Interviewer: The binder covers a patch of strands and loops on a sporulation protein from Oscillospiraceae, where acidic side chains lie alongside hydrophobic ones.

The target sequence, possibly one domain of the protein, is: MNKRNKDGGGFLRDFDCRQPVIEFTGNRNAVIYGCKGVAEYGEDVIRVNTGSLIVSFFGKNLELKSLNTTTLEIGGFINDVQFTY

The starting antibody Fv is: VH: DVQLQESGPSLVKPSQTLSLTCSVTGDTIPVNLYSWIRKFPGNRLEYMGYVLGEVQTDYNPSLKSRISITRDTSKNQYYLDLNSVTTEDTATYYCANRGVRYWGQGTLVTVSA VL: DIVLTQSPATLSVTPGNSVSLSCRASQSIDDYLHWYQQKSHESPRLLIKYASQRESGIPSRFSGSGSGTDFTLSINSVETEDFGMYFCQQRLNLLGTFGGGTKLEIK

A model of the two together, with the target as the first chain:
């Protein structure tokens, strides 16, 4: 997506709206925007497919608090986050 | 305690649809994973597919043309439909949740003329 | 597709002896390998998750090792209640495949 064609009056600058965004609230909650799906779902590990990479959450008592087609929310104790391709 | 119970017919004729229900009690997880697995005569296990929450469902590629897994959250029930069965679909069918940590007792379904 | 090959298909053992069961993956699955036990007329039971992490309530005589493509389930001092089927499962993604199983039986 390319929106870098207007300036000063009509449009915000271009965004790559296909990139995932991850928001943490401390180490107890994370929200992922732009996810493609869940690759693994356990109490110690949740792995999320974002299209360009896999985001792995490691910890204790992990669970999905919400899930829709583009966004998911993880709760629990998040100890580590890893990115793989 | 989480309890899963499979129910449905024990005998199905070839070419018909096999339909099973998994009834769940005690599940407190807001978004949970529900799976169907079967065990053939000769003790081989096959993961058939899953539903995760309301939006993510996937199936074993070998079954994809004839399987459907669905849910009714108001009844806390999960369903397996397998179309066009043959005698090779004779198996014990299990439902499971949470990365296959909790399993039902299983239900034997025989496909025979 | 990821194929898991378990060996041996049948393993006969005298109670008190130790055994090892093998699971080999057709491609690397890191440590995303789980082990299950199924006794006659029972549902499968998770023993080991992520190759080496024993599930709560599983006796310490069970242990798992390996990563990548080669995995081992070890049972020290087999007890009579341990006889039955053992399966490995890869869960690199949610559509995990099972190995063909190893039957552990009394010698």
């Amino acid at each position: 997506m390319n929106k870098r064609n207007k300036d000063g009056g009509g449009f915000l600058r271009d965004f790559d709206c296909r990139q995932p965004v991850i928001e943490f609230t401390g180490n107890r909650n994370a929200v992922i925007y732009g996810c493609k799906g869940v690759a693994e779902y356990g109490e110690d590990v949740i792995r999320v497919n974002t299209g360009s990479l896999i985001v792995s959450f490691f910890g204790k008592n992990l669970e999905l608090k919400s899930l829709n087609t583009t966004t998911l929310e993880i709760g629990g104790f998040i100890n580590d986050v890893q990115f793989t391709y | 305690d989480v309890q899963l119970q499979e129910s449905g017919p024990s005998l199905v004729k070839p070419s018909q649809t096999l339909s099973l229900t998994c009834s769940v009690t005690g599940d407190t997880i807001p978004v949970n994973l529900y799976s169907w697995i079967r065990k053939f005569p000769g003790n081989r296990l096959e993961y058939m597919g899953y539903v995760l929450g309301e939006v993510q469902t996937d199936y074993n590629p070998s079954l994809k043309s004839r399987i459907s897994i669905t849910r009714d959250t108001s009844k806390n029930q999960y369903y397996l439909d397998l179309n066009s069965v043959t005698t090779e679909d004779t198996a014990t069918y299990y439902c499971a949740n949470r990365g296959v940590r909790y399993w039902g007792q299983g239900t034997l379904v025989t496909v025979s003329a | 597709d990821i194929v898991l090959t378990q060996s041996p298909a049948t393993l006969s053992v005298t109670p008190g002896n130790s055994v090892s069961l093998s699971c080999r993956a057709s491609q690397s699955i890191d440590d995303y390998l789980h082990w299950y036990q199924q006794k006659s007329h029972e549902s499968p039971r998770l023993l080991i998750k992520y190759a080496s992490q024993r599930e709560s309530g599983i006796p310490s005589r069970f242990s798992g090792s390996g990563s990548g493509t080669d995995f081992t389930l070890s049972i020290n001092s087999v007890e009579t209640e341990d006889f039955g089927m053992y399966f490995c499962q890869q869960r690199l993604n949610l559509l995990g495949t099972f190995g063909g199983g190893t039957k552990l039986e009394i010698k």

How should I read your answers?

Designer: Every structure and binding outcome here comes from computation, and none from measurement. Binder residues carry HC or LC for the heavy or light chain, and all others belong to the target. Numbering runs sequentially along each chain, without an antibody numbering scheme. Each round is compared with the parent sequence, the best design up to that point.

Interviewer: Does LC Y50N/L94F weaken the interaction with the target?

Designer: Yes, it is predicted to weaken it. In the parent, LC Tyr50 in CDR-L2 hydrogen-bonds to target Glu40 and rests against Val45, while LC Leu94 in CDR-L3 lies on target Ala39 and Glu40. The variant cannot be placed reliably, so its contacts explain nothing and neither swap can be singled out. Both are dropped.

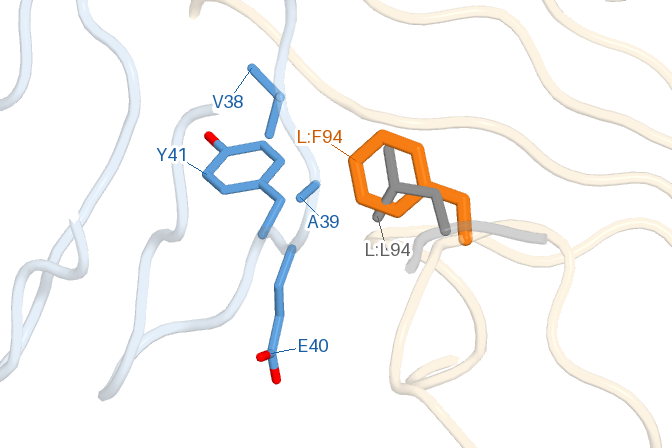
LC L94F laid onto the parent's pose, with the old side chain gray, the new one orange, and target Val38, Ala39, Glu40 and Tyr41 blue. Dashes in these pictures mark polar contacts in a single prediction; the description keeps to bonds found in a majority of the models.

Interviewer: LC Y32R: keep or toss, binding-wise?

Designer: Keep; predicted binding improves. The CDR-L1 tyrosine leans on target Arg47, whereas the arginine lies against Glu40 and forms a salt bridge with it. That pairing seems to outweigh having a positive charge near Arg47. Elsewhere, HC Leu33 gains contact with target Tyr41, though LC Tyr50 stops packing against Glu40 and LC Leu92 loses its backbone hydrogen bond to Arg47.

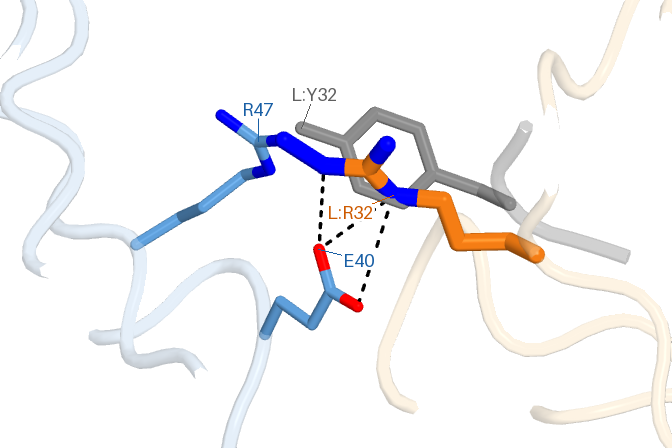
LC Y32R with target Glu40 and Arg47.

Interviewer: Does LC N93S give better affinity than this new parent has?

Designer: No, predicted affinity is about equal, so the parent stays. Asparagine and serine are both small and polar, and at this CDR-L3 position each only grazes target Ala39.

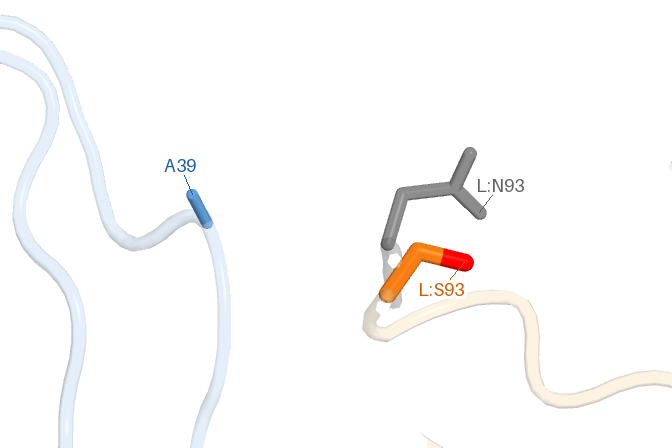
LC N93S beside target Ala39.

Interviewer: I only have budget for variants that improve binding. Does HC R101L/LC Q53E qualify?

Designer: It doesn't; modelled binding is flat. Leucine removes the salt bridge from HC Arg101 in CDR-H3 to target Glu43. In CDR-L2, a glutamine that skims target Asp44 becomes a glutamate, bringing two negative charges together. HC Leu33 also leaves Tyr41. These changes look unfavorable, so the contacts don't explain the even result.

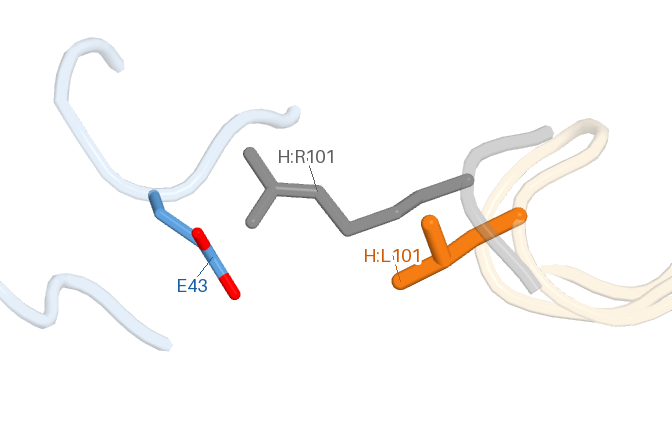
HC R101L with target Glu43.

Interviewer: Compared with the parent sequence, has binding improved in the HC V31F/R101A version?

Designer: No, it is predicted to be on a par, and neither swap is kept. HC Val31 in CDR-H1 sits against target Leu64, Ser66 and Leu67. The larger phenylalanine also reaches Lys65 but loses a backbone hydrogen bond with Leu64. HC Ala101 makes no lasting contact, and HC Arg98 also gives up its salt bridge to target Glu43 while gaining contact with Tyr41. Gains and losses may cancel.

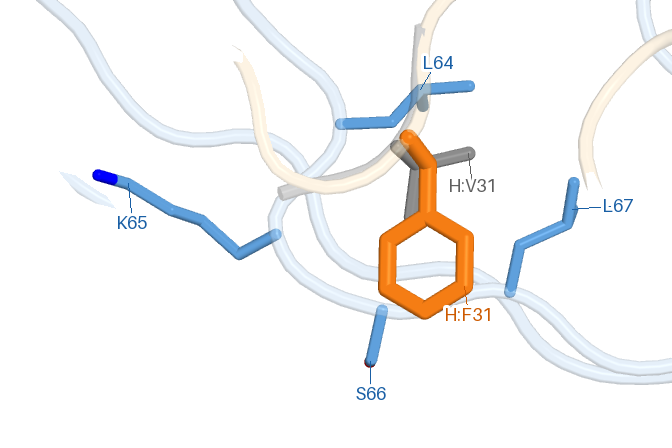
HC V31F with target Leu64, Lys65, Ser66 and Leu67.

Interviewer: Were the binder to carry HC L52T, how would it fare?

Designer: Worse than the parent, by prediction, so the leucine stays. HC Leu52 in CDR-H2 nestles among target Val38, Tyr41, Leu64 and Leu67, a hydrophobic cluster. Threonine, shorter and more polar, only brushes the two leucines and probably leaves the cluster poorly covered. A new backbone hydrogen bond between HC Glu54 and target Leu67 apparently fails to compensate.

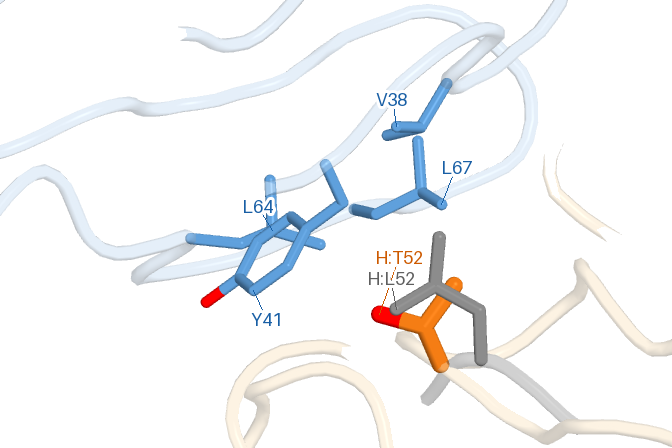
HC L52T with target Val38, Tyr41, Leu64 and Leu67.

Interviewer: Does HC L52A/LC L94N weaken the interaction?

Designer: Yes, the predicted loss is large, and both are discarded. HC Ala52 hardly reaches the hydrophobic cluster, and HC Val31 stops packing against target Leu64. LC Asn94 hydrogen-bonds to the backbone of target Val38 and Tyr41 but gives up the leucine's packing against Val38 and Ala39. Losing nonpolar contact at two sites is a plausible cause, though each swap's share is unknown.

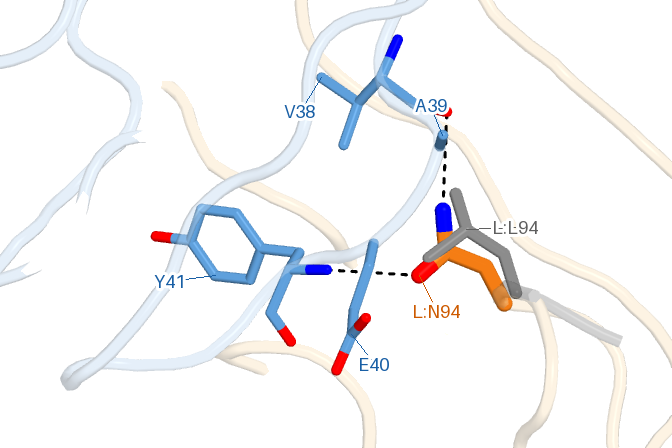
LC L94N with target Val38, Ala39, Glu40 and Tyr41.

Interviewer: HC V55T: keep or toss?

Designer: Either, as computed binding is unaffected; the parent retains valine. This CDR-H2 residue lies against target Leu67, Asn68 and Thr69. Threonine has a similar branched shape and holds the two polar loop residues while letting go of Leu67, which may be why it is tolerated.

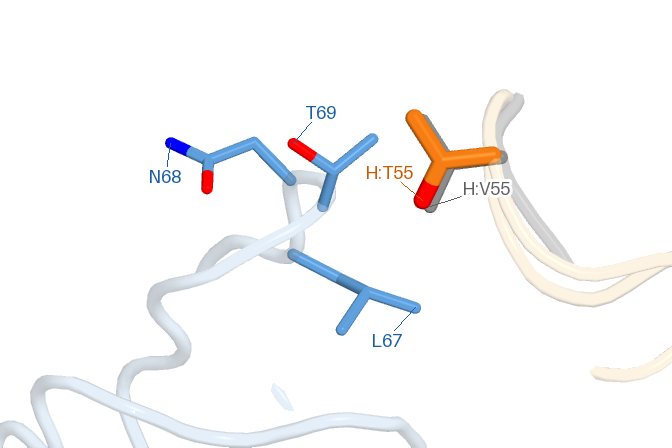
HC V55T with target Leu67, Asn68 and Thr69.

Interviewer: Does HC L52Y give better affinity than the parent has?

Designer: No, predicted affinity is far poorer, and the swap is rejected. No dependable arrangement of the complex emerges, so the tyrosine's contacts are unknown. Taken with the threonine and alanine variants, this suggests that the target's hydrophobic cluster suits leucine's size and shape: smaller side chains fall short, and a bulky ring may not fit.

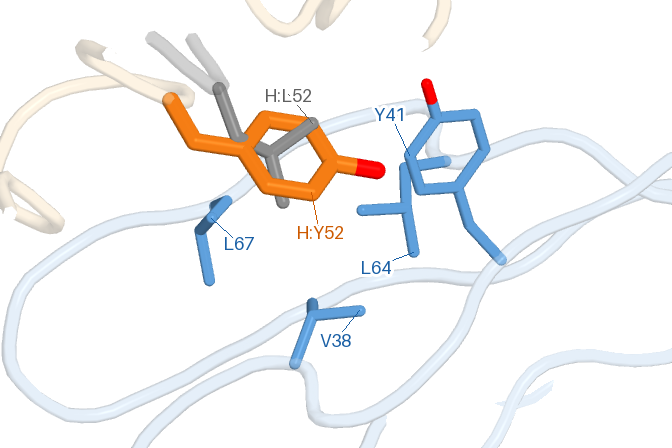
HC L52Y laid onto the parent's pose, with target Val38, Tyr41, Leu64 and Leu67.

Interviewer: Does LC Q53T qualify for a budget that covers only improvements?

Designer: It doesn't; expected binding is flat. The glutamine makes only glancing contact with target Asp44, and the shorter threonine has no consistent partner, so there seems to be little to lose.

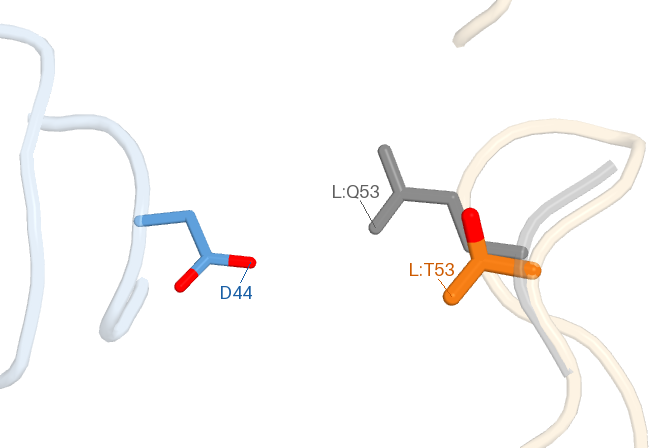
LC Q53T with target Asp44.

Interviewer: Against the parent sequence, has binding improved with LC R32V/L94M?

Designer: No, modelled binding declines, and the parent stands. LC Val32 cannot form the salt bridge to target Glu40 and scarcely reaches it. LC Met94 preserves the leucine's contacts with target Val38, Ala39 and Glu40 and adds a backbone hydrogen bond with Ala39. The missing salt bridge is the likelier cause, but the paired swaps leave that unproven.

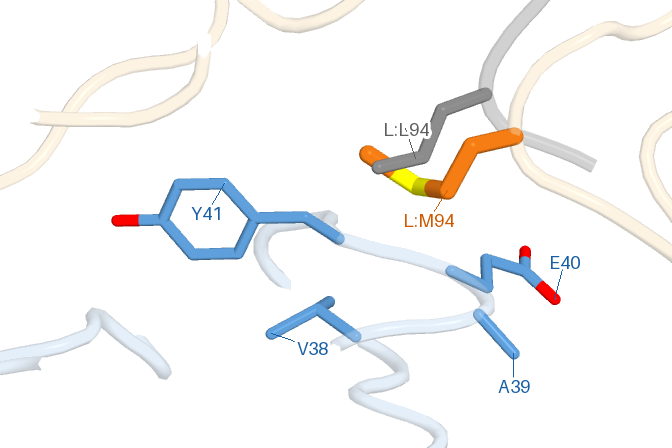
LC L94M with target Val38, Ala39, Glu40 and Tyr41.

Interviewer: Were the binder to carry HC E54D/LC R91T, how would it fare?

Designer: It is predicted to fare better, and both swaps enter the parent. Neither acid at HC position 54 in CDR-H2 holds a steady contact with the target, and both residues at LC position 91 in CDR-L3 merely graze target Glu40. Elsewhere, HC Val55 loses contact with Thr69. The contacts don't account for the gain.

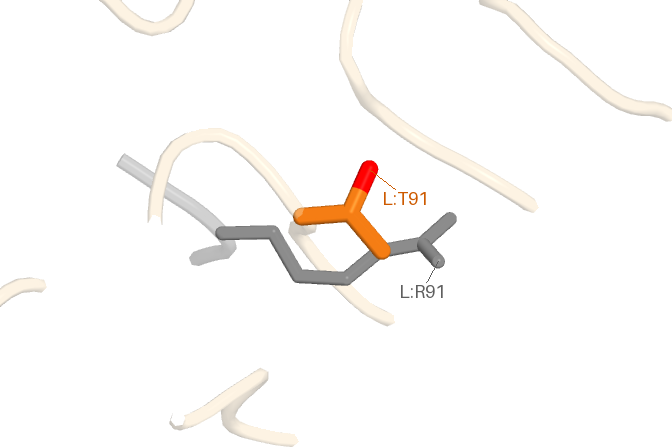
LC R91T, with no target residue close enough to be drawn.

Interviewer: Does LC Y50W weaken the interaction?

Designer: Yes, the computed interaction is weaker, so tyrosine stays. In the current parent, LC Tyr50 hydrogen-bonds to the backbone of target Glu43 and Asp44 and rests on Asp44 and Val45. Tryptophan only skims Glu40, Asp44 and Val45, and LC Leu94 loses contact with Tyr41. The larger ring, lacking a hydroxyl, probably cannot engage this loop as tyrosine does.

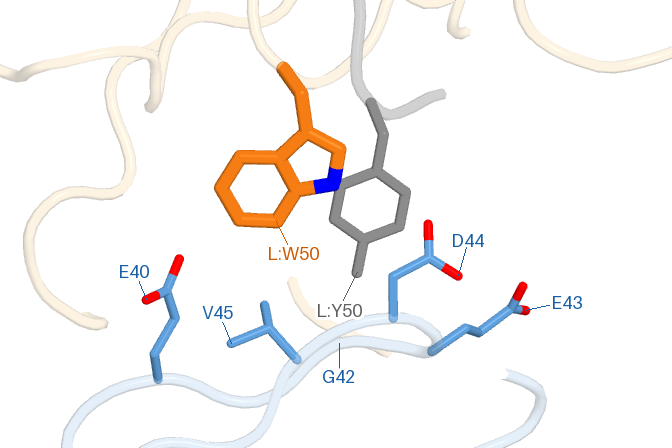
LC Y50W with target Glu40, Gly42, Glu43, Asp44 and Val45.

Interviewer: HC T28S/LC T91R: keep or toss, binding-wise?

Designer: Either; predicted binding is about the same, so the parent is unchanged. HC position 28 in CDR-H1 has no stable target contact as threonine or serine. The restored LC Arg91 lightly touches target Glu40 and Tyr41, where threonine brushes only Glu40, and LC Leu94 slips off Ala39. Neither swapped residue engages the target closely.

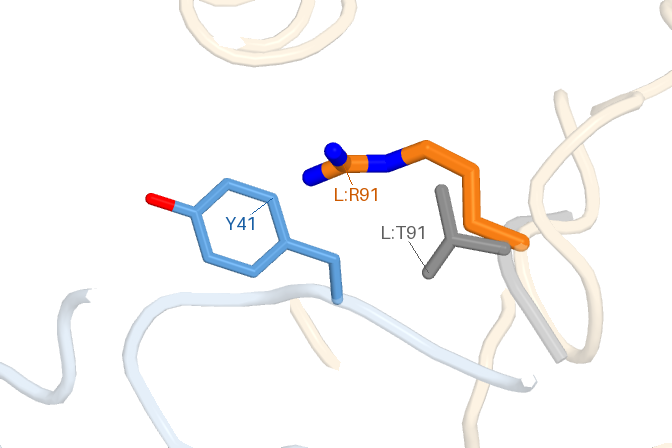
LC T91R with target Tyr41.

Interviewer: Does HC I29L/LC N93S give better affinity than the parent has?

Designer: Yes, predicted affinity is better, and both are carried forward. HC Ile29 in CDR-H1 hardly reaches target Tyr41 and Glu63, while leucine, which branches farther from the backbone, settles against Glu63. HC Val31 loses its backbone hydrogen bond with Leu64. LC Ser93 still just grazes target Ala39 and is neutral alone in an earlier parent, so I infer that the leucine contributes more.

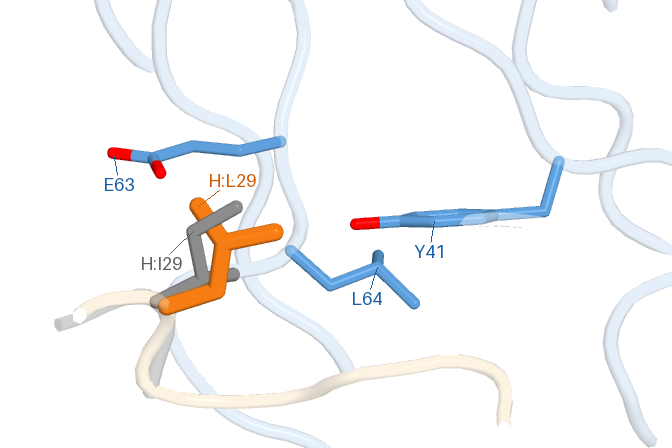
HC I29L with target Tyr41, Glu63 and Leu64.

Interviewer: On the same improvements-only budget, does LC T91R alone qualify?

Designer: It doesn't; predicted binding goes down. Either residue makes only marginal contact with target Glu40, but with arginine, LC Lys49 loses its salt bridge to Glu43, LC Tyr50 its packing against Asp44, and LC Leu92 its backbone hydrogen bond to Arg47. Threonine may help indirectly by letting its neighbors settle. That seems to depend on context, since the same reversal paired with HC T28S is neutral in the previous parent.

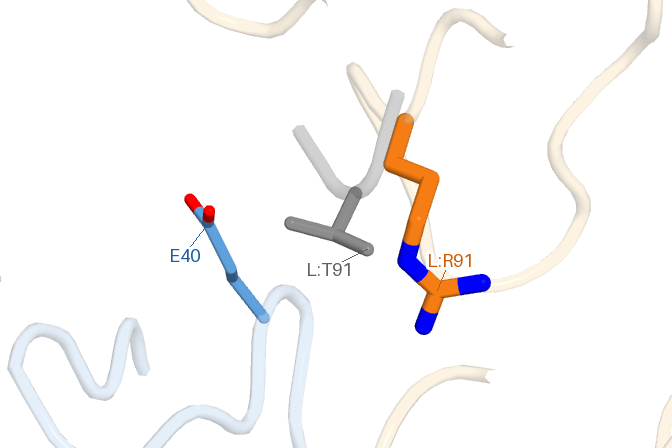
LC T91R with target Glu40.

Interviewer: Compared with the parent sequence, has binding improved with HC R101H/LC L94K?

Designer: No, modelled binding declines sharply, and neither is kept. The variant has no trustworthy pose, so I can reason only from the parent. Histidine, mostly uncharged, would probably forfeit the salt bridge to target Glu43, and lysine puts a charge where LC Leu94 lies along target Val38 through Tyr41. Other variants lose HC Arg101 without an overall penalty, which casts suspicion on the lysine without isolating it.

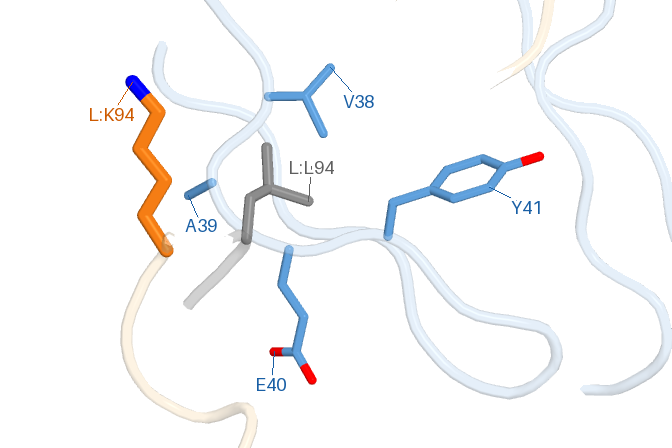
LC L94K laid onto the parent's pose, with target Val38, Ala39, Glu40 and Tyr41.

Interviewer: Which design comes out best overall?

Designer: The one carrying HC I29L/E54D and LC Y32R/R91T/N93S. It is predicted to bind far better than the starting design, with moderate confidence in the modelled interface.

Its sequence is: VH: DVQLQESGPSLVKPSQTLSLTCSVTGDTLPVNLYSWIRKFPGNRLEYMGYVLGDVQTDYNPSLKSRISITRDTSKNQYYLDLNSVTTEDTATYYCANRGVRYWGQGTLVTVSA VL: DIVLTQSPATLSVTPGNSVSLSCRASQSIDDRLHWYQQKSHESPRLLIKYASQRESGIPSRFSGSGSGTDFTLSINSVETEDFGMYFCQQTLSLLGTFGGGTKLEIK

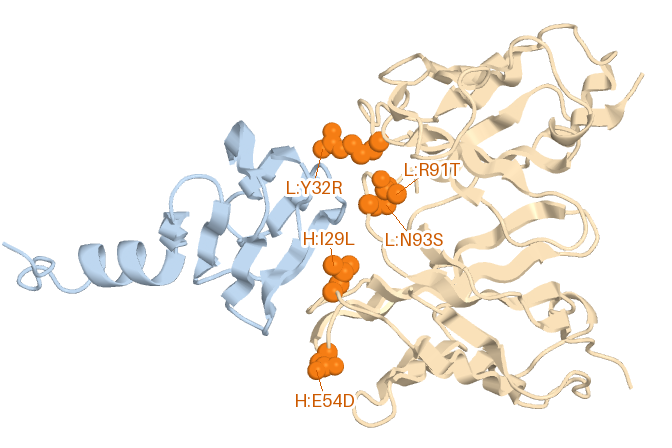
The whole final complex, with the target pale blue, the binder pale orange, and side chains that differ from the start as orange spheres.

Interviewer: What does this target want from a binder?

Designer: The predictions favor medium-sized nonpolar side chains over its strands. The clearest case is HC Leu52, against target Val38, Leu64 and Leu67, flanked by HC Val31 and Val55. HC Leu29 against target Glu63 appears helpful. LC Leu94 covers target Val38 through Tyr41, and every variant replacing it fares worse, although each carries a second swap.

Along the acidic stretch, they favor positive charges and hydrogen bonds: LC Arg32 for target Glu40, and LC Tyr50 for the backbone of Glu43 and Asp44, with a compact threonine at LC position 91. Framework LC Lys49 and HC Arg101 both pair with target Glu43, though the arginine appears dispensable.

They argue against shrinking HC Leu52 or making it a tyrosine, against tryptophan at LC position 50 and, less certainly, against giving up LC Arg32 or putting a polar or charged side chain at LC position 94.